User: I have a 63-residue minibinder and its target, thioredoxin 2 from Escherichia coli O6:H1.

Target: MNTVCTHCQAINRIPDDRIEDAAKCGRCGHDLFDGEVINATGETLDKLLKDDLPVVIDFWAPWCGPCRNFAPIFEDVAQERSGKVRFVKVNTEAERELSSRFGIRSIPTIMIFKNGQVVDMLNGAVPKAPFDSWLNESL

Starting binder: DNYFLSKYFSKETQRKFYAHVIEKASNGGLDREKMRAAIIEFYKQNGFSPKELEVFLKLYFEE

Predicted complex (target, then binder):
Amino acid sequence: MNTVCTHCQAINRIPDDRIEDAAKCGRCGHDLFDGEVINATGETLDKLLKDDLPVVIDFWAPWCGPCRNFAPIFEDVAQERSGKVRFVKVNTEAERELSSRFGIRSIPTIMIFKNGQVVDMLNGAVPKAPFDSWLNESL
Amino acid sequence: DNYFLSKYFSKETQRKFYAHVIEKASNGGLDREKMRAAIIEFYKQNGFSPKELEVFLKLYFEE
Repeated sequence: MNTVCTHCQAINRIPDDRIEDAAKCGRCGHDLFDGEVINATGETLDKLLKDDLPVVIDFWAPWCGPCRNFAPIFEDVAQERSGKVRFVKVNTEAERELSSRFGIRSIPTIMIFKNGQVVDMLNGAVPKAPFDSWLNESL
Repeated sequence: DNYFLSKYFSKETQRKFYAHVIEKASNGGLDREKMRAAIIEFYKQNGFSPKELEVFLKLYFEE
């Protein structure tokens, strides 16, 4: 499978049965499955969407109180689902082209991508249990 | 749908809120100033009090 390094964002090819072997990035040596949320920009998002894992994106803004309240939940779930799902965040104030491209009209908006295509989205912040349930139904 | 909004709005009102924000944002994206104006207009259109609006804005923008 192909997966994107959370540290340097280089694409790594690994055998599907080697995910649990603490795989490291061939470019920078960082653990490929460290549970980190990846901050995406207009320069990096297209590469991140090439990940063979499902990609979940939190579109947020610094001025958005509900976005800030949701962020720790998103981070907790990213840690729990390391190696199974990629978690990405996009600051819509910094990345206005990305916000426009994906038609972001309310924040937070969470989108699920599989094979580079949106398969589901959620408008607004939710508690962890509903978020987990939504992911289980959509992934 | 939205845990933050559920503290202030019924599900029906949340749907109206999203429809209102989408309409306002479709004319050039959604930024802090446009979101603030959209919320103010929404509160006025739905007959919410100025005190309720003040509390909501403070919490939404962490002011």

How does this design sit on the target?

Reply: It has no reliably modelled position. The structures and outcomes here are all computed rather than measured, so read every effect on binding as a prediction. Each candidate changes the binder and is compared with its parent, the best design so far.

User: Does I22Q disrupt the binder's association with the target?

Reply: No, association is predicted to improve. The binder now takes a defined position, with Q22 in its second helix lying against target R105 and S106 and hydrogen bonding to S106. An amide offers a bond that isoleucine's side chain cannot, which may help fix the orientation. This candidate becomes the parent.

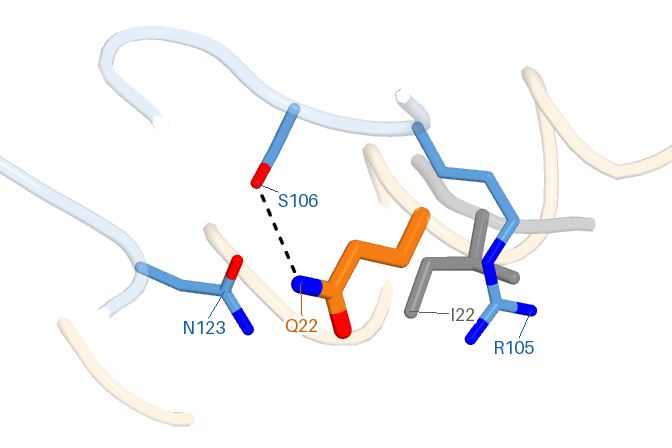
I22Q beside target R105, S106 and N123, with the old side chain gray, the new one orange and target residues blue. In every panel, a dashed line is a polar contact in that particular model; only those that persist from model to model count as bonds in the text.

User: Would you expect Y60W to destabilise the complex?

Reply: Yes, the modelled complex is less stable, so the parent stays. In the binder's fourth helix, Y60 rests on target W63, C64 and P66. Tryptophan keeps the backbone hydrogen bonds to target G65 and R68 but loses W63, while contacts shift elsewhere. The larger ring probably fits this spot less well.

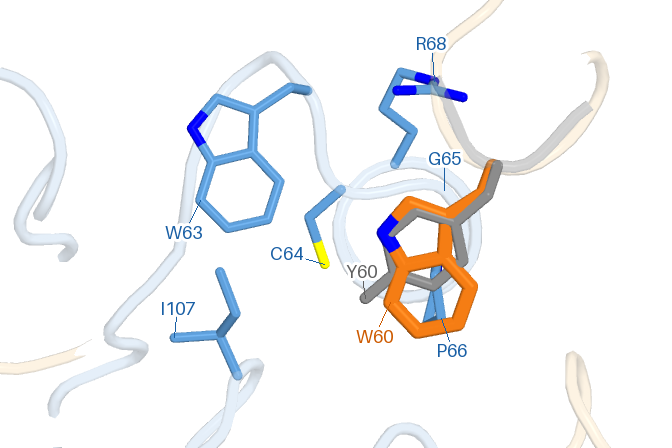
Y60W with target W63, C64, G65, P66, R68 and I107.

User: Would F4S+L30Q+R32W be preferred over the parent for engaging the target?

Reply: No, the parent is predicted to bind far better. Binder F4 covered target G65, P66 and N69, binder R32 leaned on target W63, and binder L30 only grazed the surface. The candidate cannot be placed reliably. Losing the phenyl ring may matter, but the three effects cannot be separated.

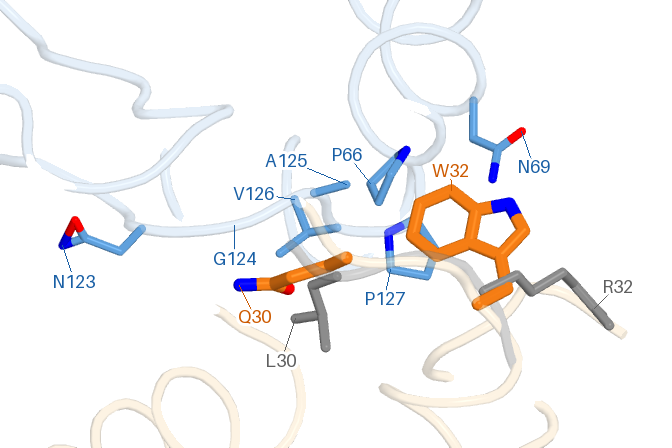
L30Q+R32W, with the parent overlaid on the new pose, near target P66, N69 and N123 through P127.

User: Does F4W+Q22I+G29L bring about stronger binding than the parent's?

Reply: Yes, much stronger binding is predicted, and this becomes the parent. In a binder loop, G29 scarcely reached target I104, whereas L29 nestles against target T92 and I104 through I107, with a backbone hydrogen bond to R96. Binder W4 covers the same residues as F4. Binder I22 gives up target S106 but still touches R105, which gains a backbone hydrogen bond from binder A25. Leucine filling a partly hydrophobic patch is a plausible explanation, though no change is isolated here.

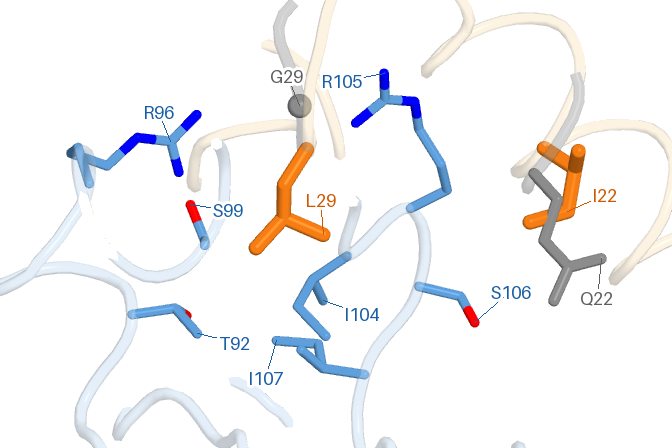
G29L+Q22I with target T92, R96, S99 and I104 through I107.

User: Does R32H disrupt association with the target?

Reply: No, predicted association is essentially unaffected, and the parent stays. In the binder's third helix, either side chain lies against target W63, suggesting that this contact does not specifically need arginine.

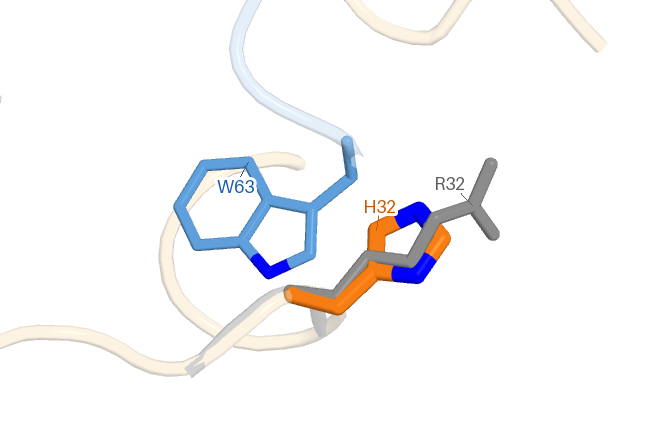
R32H beside target W63.

User: Would you expect W4L to destabilise the complex?

Reply: No, computed stability stays about the same, so W4 is kept. Leucine in the binder's first helix gives up the ring's packing on target G65, P66 and N69 but makes a backbone hydrogen bond to N69. Binder D1, N2 and Y3 pick up target I73, N69 and F70 respectively, which may compensate.

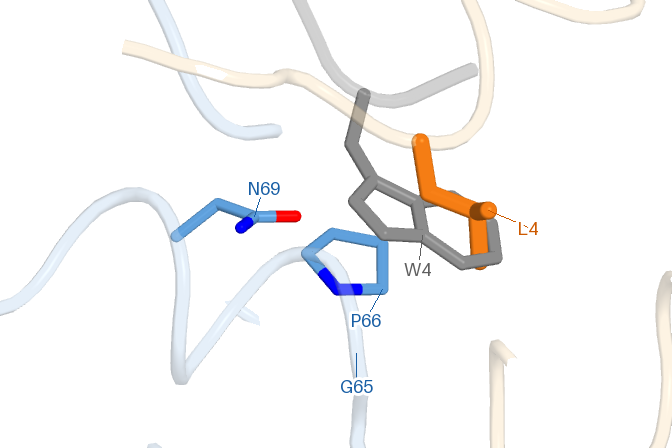
W4L beside target G65, P66 and N69.

User: Would G28D+D31Y+E62K be preferred over the parent?

Reply: No, the parent is expected to bind far better. Binder loop residues G28 and D31 only brushed the target, while binder E62 formed a salt bridge with target R68. The candidate has no dependable placement. Lysine could repel that arginine, although the other changes may also contribute.

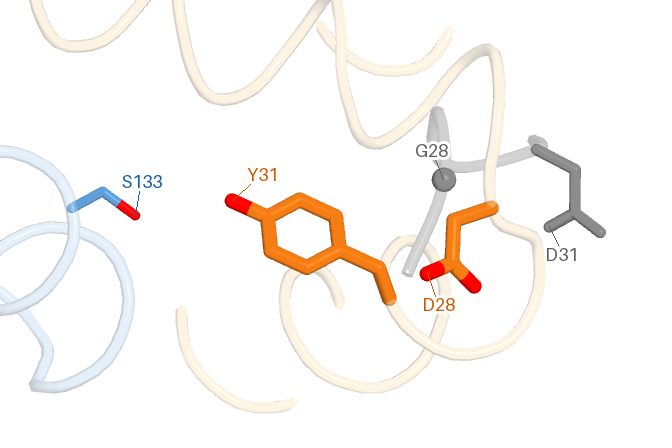
D31Y+G28D, with the parent overlaid on the new pose, near target S133.

User: Does W4F+S26K+E62G bring about stronger binding?

Reply: No, predicted binding roughly matches the parent, which stays. Binder F4 keeps target G65 and P66, binder K26 takes over from A25 in making a backbone hydrogen bond to target R105, and binder G62 loses the salt bridge. New hydrogen bonds from binder Y3 to the backbone of target N69 and F70 may offset the losses.

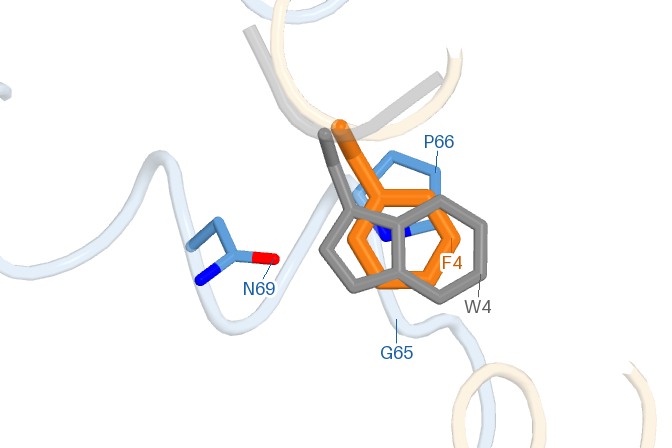
W4F beside target G65, P66 and N69.

User: Does Y60W disrupt association in the current parent?

Reply: Yes, severe disruption is predicted. Binder Y60 sat against target W63, C64 and P66, and with tryptophan the binder has no convincing position. Setbacks in two different parents suggest that this site suits the smaller ring, so tyrosine stays.

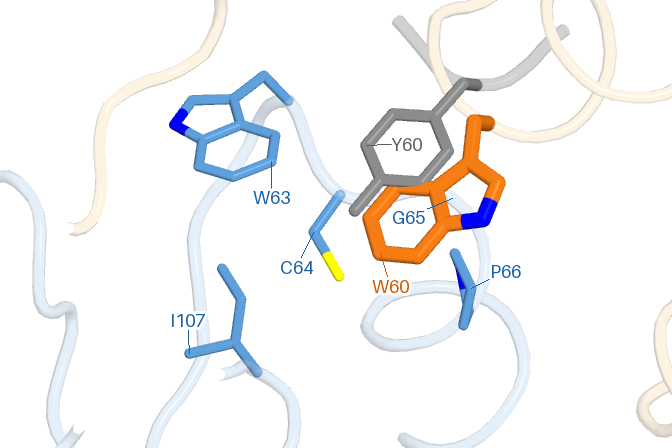
Y60W with target W63 through P66 and I107.

User: Would you expect S26K+V55A+E62G to destabilise the complex?

Reply: Yes, lower stability is predicted, so the parent is kept. Binder K26 makes a backbone hydrogen bond to target R105, but the salt bridge to target R68 goes, as do contacts from binder W4, I22 and L59 to target G65, R105 and R68 respectively. Binder position 55 has no lasting target contact either way. Alanine might weaken the binder's own packing, but that is conjecture.

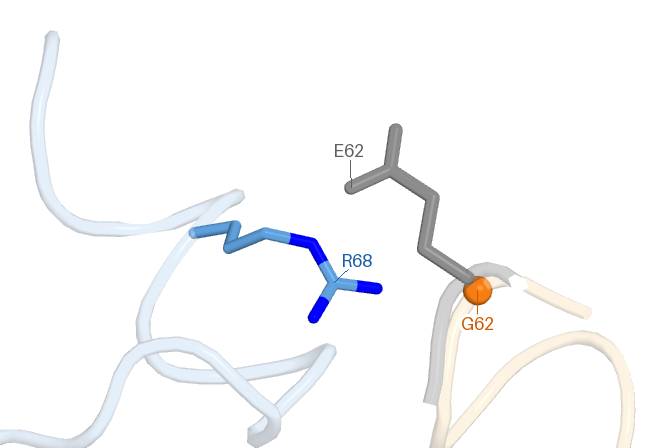
E62G beside target R68.

User: Would Y18L be preferred over the parent for engaging the target?

Reply: Yes, it is predicted to bind better and becomes the parent. In the binder's second helix, Y18 touched and hydrogen bonded to target N123, whereas L18 only skims target S106 and N123. The contacts do not explain this gain.

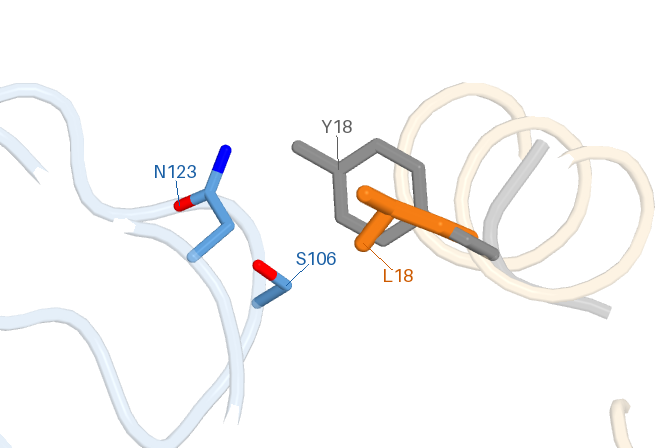
Y18L beside target S106 and N123.

User: Does S26K alone bring about stronger binding?

Reply: No, predicted binding weakens sharply, and serine stays. Binder S26 hardly met target R105, yet lysine leaves the binder without a reliable position. Repulsion between positive charges is possible, but K26 was tolerated in one combination on the previous parent, so its cost seems to depend on context.

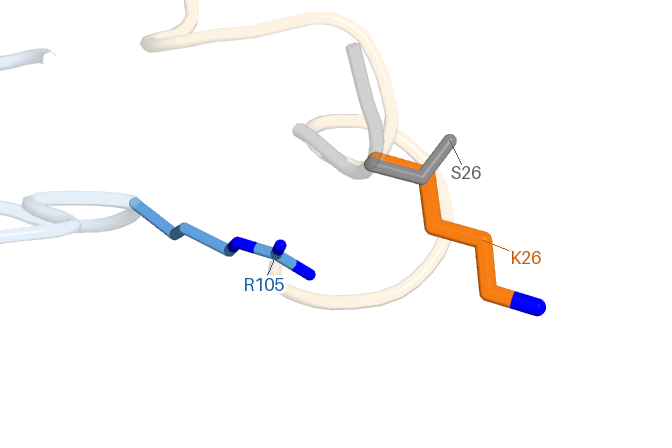
S26K beside target R105.

User: Does S26K+R32K+E62G disrupt association?

Reply: Yes, modelled association is badly disrupted, and the parent stays. Binder R32 and E62 engaged target W63 and R68, but no trustworthy arrangement emerges to show the new contacts. S26K alone already does comparable harm in this parent, so this says little about the other two changes.

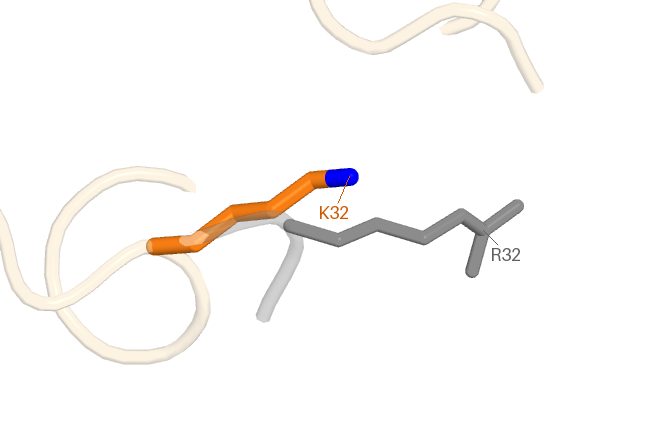
R32K, with the parent overlaid on the new pose and no target residue close enough to draw.

User: Would you expect W4F+I22D+E62G to destabilise the complex?

Reply: Yes, the complex is predicted to be far less stable, so none of these is kept. Binder D22 trades packing on target R105 for a salt bridge and a backbone hydrogen bond. Meanwhile, binder F4 loses target N69, binder G62 loses the bridge to target R68, and binder Y60 slips off target C64. The new charge pair may not repay the cost of stripping water from aspartate, but the blame cannot be assigned to one change.

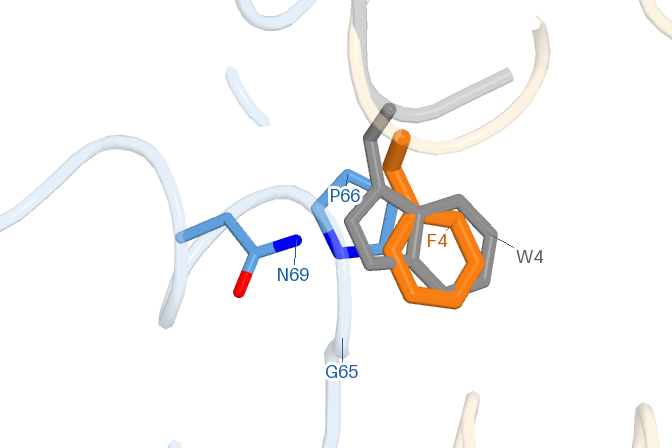
W4F with target G65, P66 and N69.

User: Would N2I+L29N+Y60S be preferred over the parent?

Reply: No, computed binding strongly favors the parent. Binder N2 lay on target G124 and A125, L29 on the target patch around I104, and Y60 on target W63, C64 and P66. The candidate finds no clear position. Making leucine polar and removing the aromatic ring plausibly undermines both patches, though the effects are not separated.

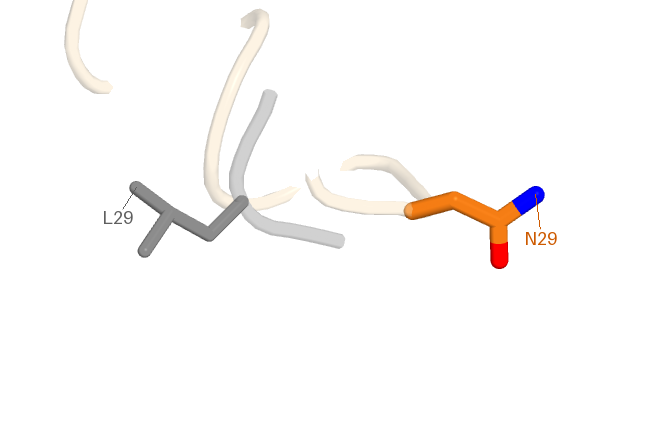
L29N, with the parent overlaid on the new pose and no target residue within drawing range.

User: Does L29V bring about stronger binding?

Reply: No, binding is predicted to be much weaker, so leucine stays. Binder L29 reached target T92 and I104 through I107, while the valine candidate cannot be docked with confidence. Valine is also hydrophobic, but it is shorter and branches nearer the backbone, so reach and shape appear to matter.

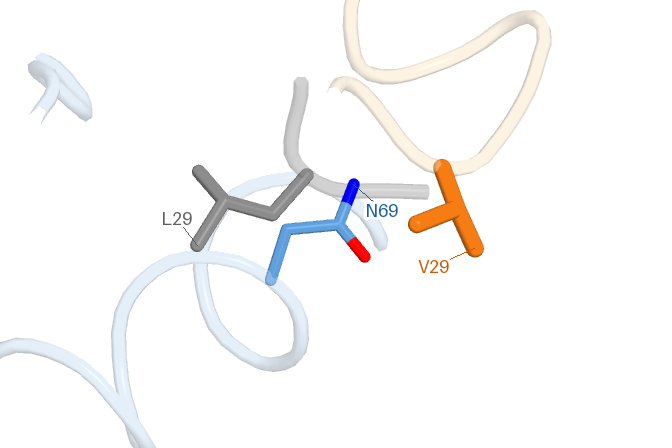
L29V, with the parent overlaid on the new pose, near target N69.

User: Does E62Y disrupt association?

Reply: Yes, a large loss is predicted, and glutamate stays. Tyrosine still rests against target R68 but cannot form the salt bridge. Binder L59 also loses its backbone hydrogen bond to that arginine, and binder Y3 and W4 lose target V126 and G65. Because glycine here was tolerated in one earlier combination, these wider shifts may matter alongside the missing charge.

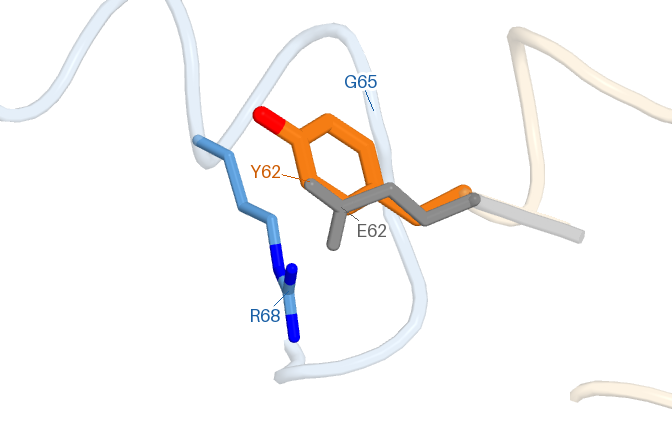
E62Y beside target G65 and R68.

User: Would you expect R32E to destabilise the complex?

Reply: No, modelled stability is about the same, so the parent stays. Glutamate still lies against target W63, with some contacts gained and others lost elsewhere. Tolerance of the reversed charge suggests that this contact relies on side-chain packing more than electrostatics.

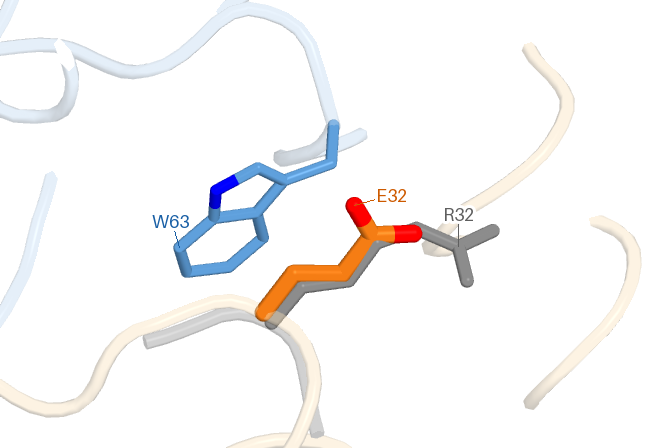
R32E beside target W63.

User: Which design comes out best overall?

Reply: The one carrying F4W+Y18L+G29L relative to the start. It has a confidently modelled interface and is predicted to bind far better than the starting design.

Final binder: DNYWLSKYFSKETQRKFLAHVIEKASNGLLDREKMRAAIIEFYKQNGFSPKELEVFLKLYFEE

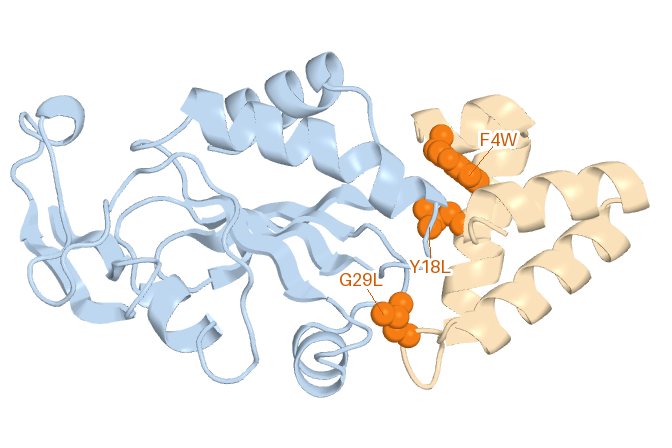
The whole final complex, with the target pale blue, the binder pale orange and side chains that differ from the start as orange spheres.

User: What does this target want from a binder?

Reply: The predictions favor closely fitted side chains at two patches. One is leucine at binder position 29, against target T92 and I104 through I107. The other is tyrosine at binder position 60, against target W63, C64 and P66, with backbone hydrogen bonds to G65 and R68. Glutamate is favored at binder position 62, where it pairs with target R68.

Around these, binder N2 and Y3 follow target G124 through P127, binder I22 and A25 meet target R105, and binder R32, M35 and F61 gather on target W63. Binder position 4 accepts tryptophan or leucine, and position 32 accepts arginine, histidine or glutamate. Leucine is favored over tyrosine at position 18 despite making little contact.

In the binder, the predictions argue against valine at 29, tryptophan at 60, tyrosine at 62 and, at least alongside L18, lysine at 26. At the two main patches they favor the particular shapes of leucine and tyrosine, since even chemically similar replacements fare poorly.